Mutating a minibinder against ribosomal protein eS1

The target is small ribosomal subunit protein eS1 from Pyrobaculum calidifontis.

Target sequence: MAEKQKAVAAQEKVAISKRDPWALKKWFSVYAPPYLGGVFLAEVPAAEAQKLVKRTLEVTLYDITKDISHLPIKLRFQIHRVDGLNASTRFKGLELTRDYLRSLIRRGTSKIMAITDVKTKDGWVMRVAVLGVTTHRVGTAQKSAIRKRFIEVVTKKAAEADIGQFLKEVLEGTLAADLFIAGKKIAPMRKVEVAKIKVLRYPPEEERVAVKEVAAEAAASS

Starting binder sequence: NELERLFREFKRALERARSREEVIRITLRYLYKLKREAEKLGDEGSPEYRLYRRIQKEMGEAYEEGMRRRAQ

Co-folded model of the target and the binder:
Amino acid sequence: MAEKQKAVAAQEKVAISKRDPWALKKWFSVYAPPYLGGVFLAEVPAAEAQKLVKRTLEVTLYDITKDISHLPIKLRFQIHRVDGLNASTRFKGLELTRDYLRSLIRRGTSKIMAITDVKTKDGWVMRVAVLGVTTHRVGTAQKSAIRKRFIEVVTKKAAEADIGQFLKEVLEGTLAADLFIAGKKIAPMRKVEVAKIKVLRYPPEEERVAVKEVAAEAAASS
Amino acid sequence: NELERLFREFKRALERARSREEVIRITLRYLYKLKREAEKLGDEGSPEYRLYRRIQKEMGEAYEEGMRRRAQ
């Protein structure tokens, strides 16, 4: 009786494992980069650490801060290092939601989109899109002047900062405030936002990928 | 006042939302409307600005409830 029940239970565990490939998956904790506070982002399942490498996650800044004003801010992260059941990410991009950006544009205003590639002091190359909205319609010369000024400000701010400082200024709204001041000198501005950032090149150390297997698994086999 | 009126409108609109997408869209719309009104205040220490921050917290709670009610 007891040995028959033991054998049946063992068969059930094997049968369950073979029928449900997810039963063999491990759950990894994914964390933001240290320059963005290193906070927990999500748990993701994978059969092994190597399957996670280069996988991307998209979260809102609201998911991290629980500040509802951060709801329009989407962040993209890419897993580049795994140590045991912990996965570390690198910043891949930022984007304001399309609905939020549309809400900024009103009848009787001019839209200015400035897009440029910038390089930080520590070697990050990023494409940055700045959206400006005037209080009233402005002429083509004014739009060009504002666009040019936005590009100058963003390029300078990036060149004077490392990635952590630059992203802090984006997320806290300091960069948008500086851009607003710069545009206001040319024409009255209603709003200026950093609409999108896409990382184009990482510095060498951030580009490096690393996987370190679970120490508990190694201990069990010894 | 206008901040309180906008918050009441937000809650009514949220009650009518039929999907998580609508909850998100409505919340983003009212976040913008409230921010526009808050920009007229100027002083982060004023009673009106403290009301704005309280409303933002309550919006977050309502958003979470709205998303939870429409979980998939």

Every structure and every effect on binding described here is a computational prediction, not a measurement.

Trial 1 is Y32W. The binder's Tyr32, in helix 2, rests against the target's Ser103, Leu104 and Arg106 and hydrogen bonds to its Arg190. Predicted engagement of the target wanes, so the starting design remains the incumbent. Trp32 trades those contacts for packing on target Lys191, and binder Leu28 and Leu31 lose touch with target Leu71. The larger ring probably fits poorly.

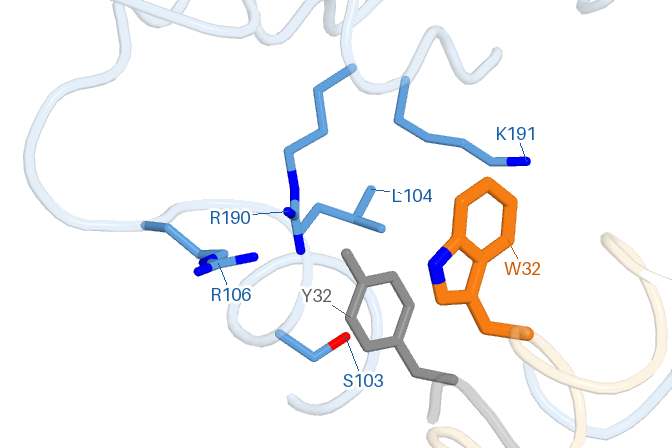
Y32W, with the old side chain gray, the new one orange, and target Ser103, Leu104, Arg106, Arg190 and Lys191 blue. Here and below, any dashes link polar atoms that lie close in one sampled model; the discussion ignores those that don't recur across predictions.

Trial 2, K35Q, replaces a helix 2 lysine lying close to the target's Lys191. The mutation raises predicted affinity, and the variant becomes the incumbent. Gln35 hydrogen bonds to target Tyr100. A neutral amide likely helps by removing repulsion between positive charges while staying polar.

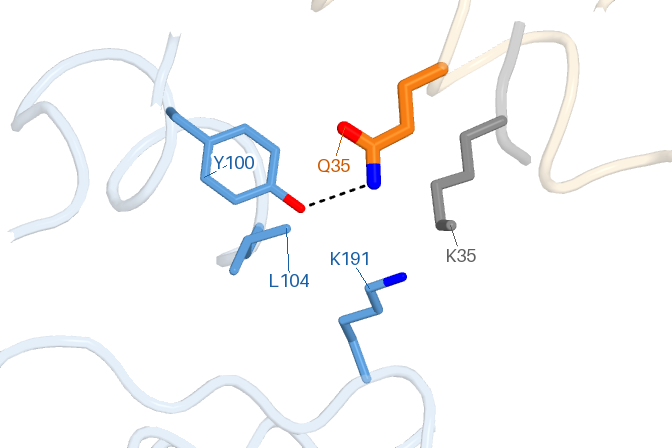
K35Q with target Tyr100, Leu104 and Lys191.

Trial 3 is Y32S/R53S/G60D. The incumbent's Tyr32 lies against target Ser103. In helix 3, Arg53 grazes target Asp67, and Gly60 just reaches target Tyr62 and Ile68. The predicted consequence is greatly weakened binding, and the mutations are dropped. No reliable bound arrangement emerges. Losing a ring or putting a charge beside Ile68 could each be costly, but this trial cannot separate the causes.

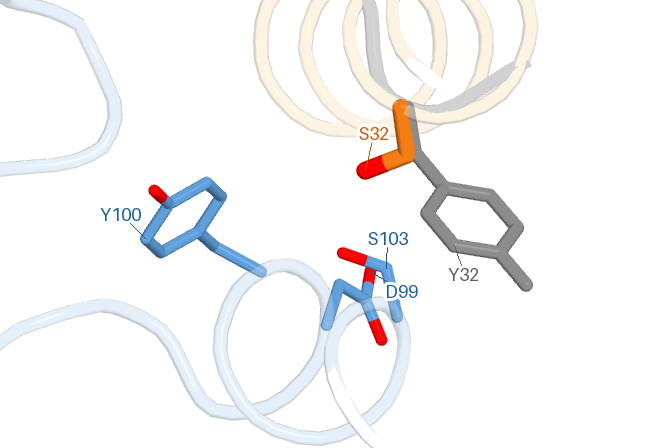
Y32S with target Asp99, Tyr100 and Ser103, the old binder overlaid on the new pose.

Trial 4 is E4R/F10Y/Q56M. Binder Glu4 and Phe10, in helix 1, have no lasting target contact, while Gln56 in helix 3 touches target Ile68. The variant is expected to be about as able to bind as the incumbent, which stays. Arg4 and Tyr10 find no steady partner, and Met56 keeps the Ile68 contact. Binder Met59 also reaches Ile68, and the Gly60 backbone hydrogen bonds to target Tyr62, without evident benefit.

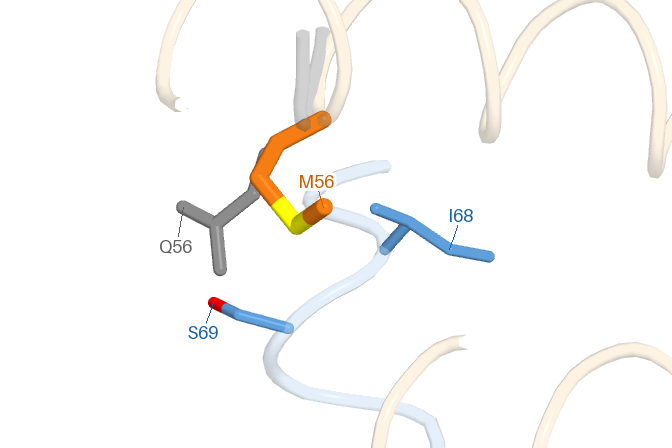
Q56M with target Ile68 and Ser69.

Trial 5, Q56I, changes only that glutamine beside target Ile68. Modelled engagement persists essentially unchanged, and Gln56 is kept. Ile56 and binder Met59 both meet Ile68, and binder Tyr32 hydrogen bonds to the backbone of target Ser103. Position 56 seems tolerant, since glutamine, methionine and isoleucine all supply similar packing.

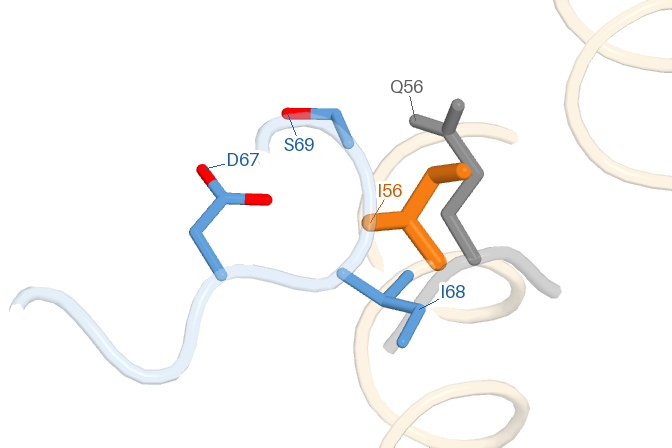
Q56I with target Asp67, Ile68 and Ser69.

Trial 6, R53L, removes the arginine that grazes target Asp67. This keeps computed affinity about level and is not adopted. Leu53 has no steady partner, suggesting that the old contact matters little. A new salt bridge from binder Arg25 to target Asp99 and a hydrogen bond from Tyr32 to the target's Ser103 backbone bring no net gain.

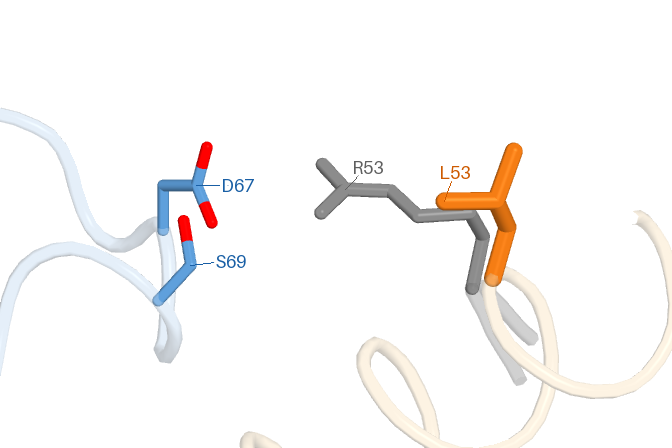
R53L with target Asp67 and Ser69.

Trial 7 is G60A/E64D/R69A, all in helix 3. Gly60 skims target Tyr62 and Ile68, while Glu64 packs and hydrogen bonds with Tyr62 and forms a salt bridge to target Lys66. Arg69 has no stable contact. The predicted consequence is strengthened binding, and all three mutations join the incumbent. Ala60 settles against Tyr62 and Ile68, and Asp64 holds on to Tyr62 but loses the salt bridge. The added methyl plausibly fills a small hydrophobic gap, though no mutation is tested alone.

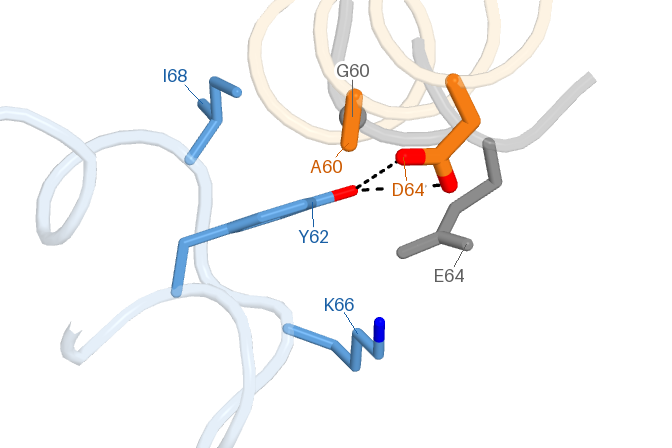
G60A/E64D with target Tyr62, Lys66 and Ile68.

Trial 8, T27M, alters a helix 2 threonine nestled against target Ile68 and Leu71. The variant is predicted to be far less able to bind and is discarded. Its placement on the target is uncertain, so contacts cannot explain the loss. Methionine may simply be too long for the space.

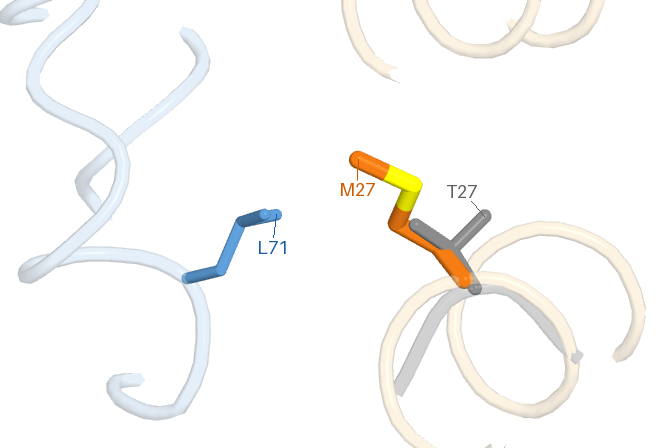
T27M with target Leu71, the old binder overlaid on the new pose.

Trial 9 is L28K. Leu28, in helix 2, contacts the target's Leu71, Pro72 and Thr97. Predicted engagement intensifies, giving a new incumbent. Lys28 still touches Leu71 and forms a salt bridge with target Asp99. Binder Tyr32 leaves target Leu104 for Pro72 and Asp99, hydrogen bonding to the latter. Lysine appears to suit this boundary, offering its hydrocarbon stem to the leucine and its charged tip to the aspartate.

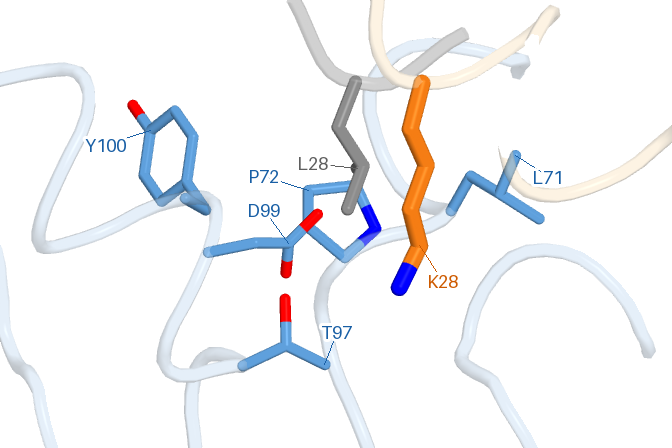
L28K with target Leu71, Pro72, Thr97 and Asp99.

Trial 10, L31I, swaps a helix 2 leucine lying on target Ile68 and Ser69 for its isomer. The swap leaves predicted affinity much the same, and Leu31 stays. Ile31 touches target Ile68 and Leu71. Binder Gln35 regains its hydrogen bond to target Tyr100, absent in the incumbent, while binder Arg36 loses its bond to the target's Ser103 backbone. Either branched shape seems to cover this hydrophobic patch.

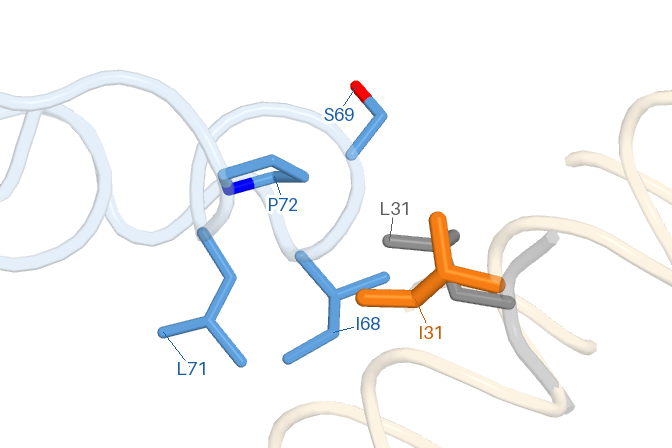
L31I with target Ile68, Ser69, Leu71 and Pro72.

Trial 11 is Y32R. Tyr32 now sits against the target's Pro72, Asp99, Tyr100 and Ser103 and hydrogen bonds to Asp99. The computed consequence is much weaker binding, so the incumbent stands. Arg32 touches target Tyr100 and Leu104 but brings its charge near Lys191, and binder Glu39 loses its salt bridge to target Arg190. Loss of the ring's fit is the likely cost, perhaps compounded by repulsion.

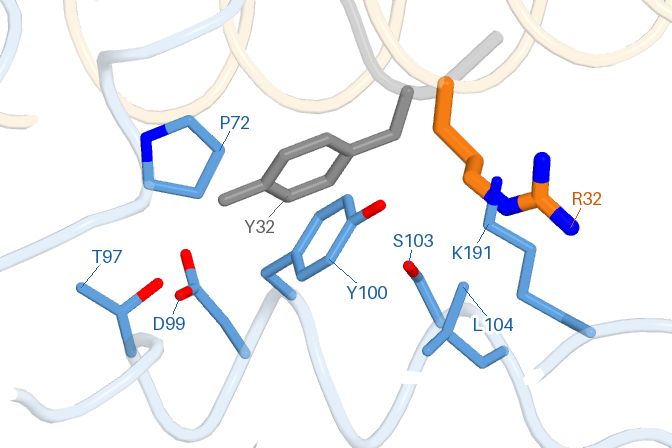
Y32R with target Pro72, Asp99, Tyr100, Ser103, Leu104 and Lys191.

Trial 12, E39D, shortens the helix 2 glutamate paired with target Arg190. The variant is expected to bind about equally well and is not carried forward. Asp39 pairs with target Lys191 instead, while binder Arg36 loses its bond to target Ser103 and Ala60 its contact with target Ile68. The adjacent basic residues apparently give either acid a partner.

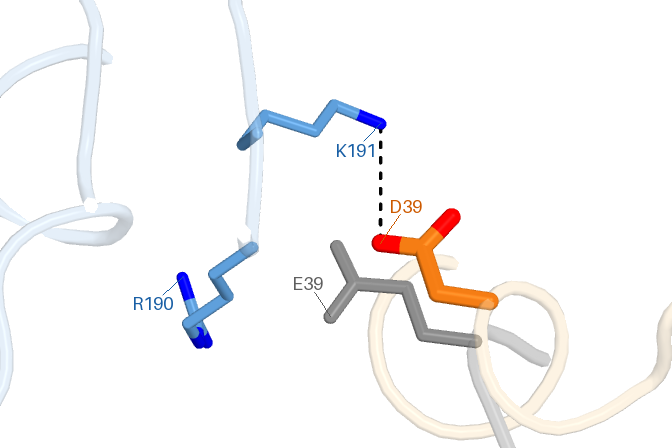
E39D with target Arg190 and Lys191.

Trial 13, Y32N, puts a small amide in place of the ring spanning target Pro72, Asp99, Tyr100 and Ser103. Modelled engagement wanes sharply, and tyrosine is retained. Asn32 hydrogen bonds to Ser103 but supplies none of the packing, and the salt bridges of binder Lys28 and Glu39 disappear. The ring may therefore help hold its neighbors in position.

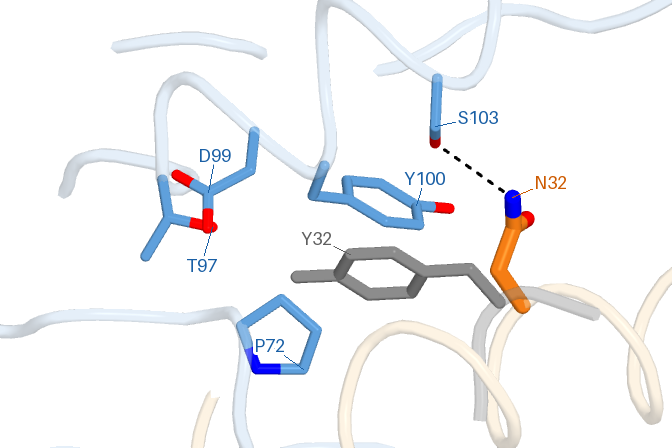
Y32N with target Pro72, Asp99, Tyr100 and Ser103.

Trial 14 is A60Y. Ala60 touches target Tyr62 and Ile68, and its backbone hydrogen bonds to Tyr62. The mutation lowers predicted affinity greatly and is dropped. The binder adopts a different pose, with Tyr60 against target Lys25 and Pro45 and hydrogen bonded to the Lys25 backbone. The original site probably has room for a methyl but not a ring.

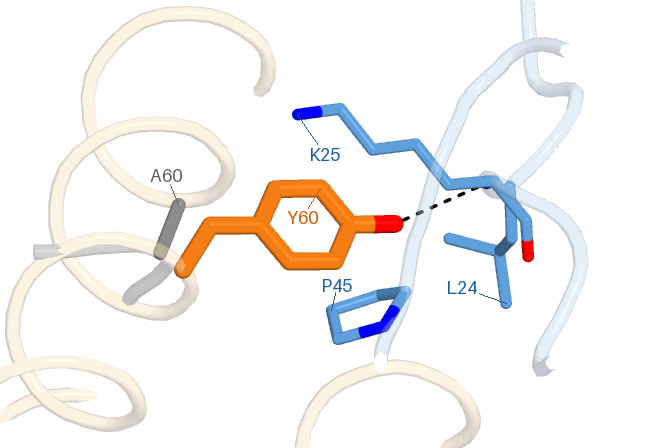
A60Y with target Leu24, Lys25 and Pro45, the old binder overlaid on the new pose.

Trial 15 is Y32S alone, again replacing the ring that meets target Pro72, Asp99, Tyr100 and Ser103. The predicted consequence is severely weakened binding, and the incumbent stays. Ser32 only brushes Tyr100 and Ser103, and binder Arg36 and Glu39 lose their bonds to the target. A new salt bridge from binder Arg20 to target Glu12 does not compensate. Serine seems too small to replace the ring, and could by itself account for trial 3.

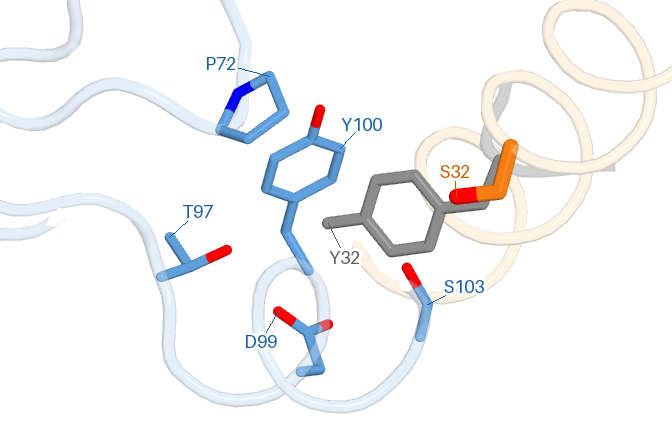
Y32S with target Pro72, Asp99, Tyr100 and Ser103.

The best design is the incumbent from trial 9, L28K/K35Q/G60A/E64D/R69A. It is predicted to bind far better than the starting design, with a confidently modelled interface.

Final binder sequence: NELERLFREFKRALERARSREEVIRITKRYLYKLQREAEKLGDEGSPEYRLYRRIQKEMAEAYDEGMRARAQ

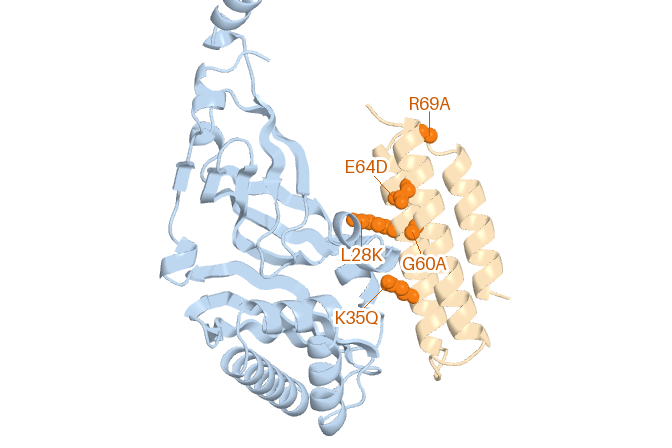
The final complex, with the target pale blue, the binder pale orange and the mutated side chains as orange spheres.

The predictions favor a binder whose helices 2 and 3 cover the target's Tyr62, Ile68 and Leu71 with closely fitting side chains. On the binder, that means compact threonine at 27, leucine or isoleucine at 31 and a small residue such as alanine at 60, alongside Met59, Tyr63 and a hydrogen-bonding acid at 64. Tyrosine at 32 outperforms every replacement tried, apparently by combining the appropriate ring size with a hydroxyl.

Around this core, the predictions favor complementing the target's charges, with lysine at 28 for target Asp99, neutral glutamine at 35, and either acid at 39 for target Arg190 or Lys191. Binder positions 53 and 56 tolerate the single mutations tried. The changes to avoid are methionine at 27, a bulky ring at 60, loss of Tyr32, and positive charge close to the target's Lys191.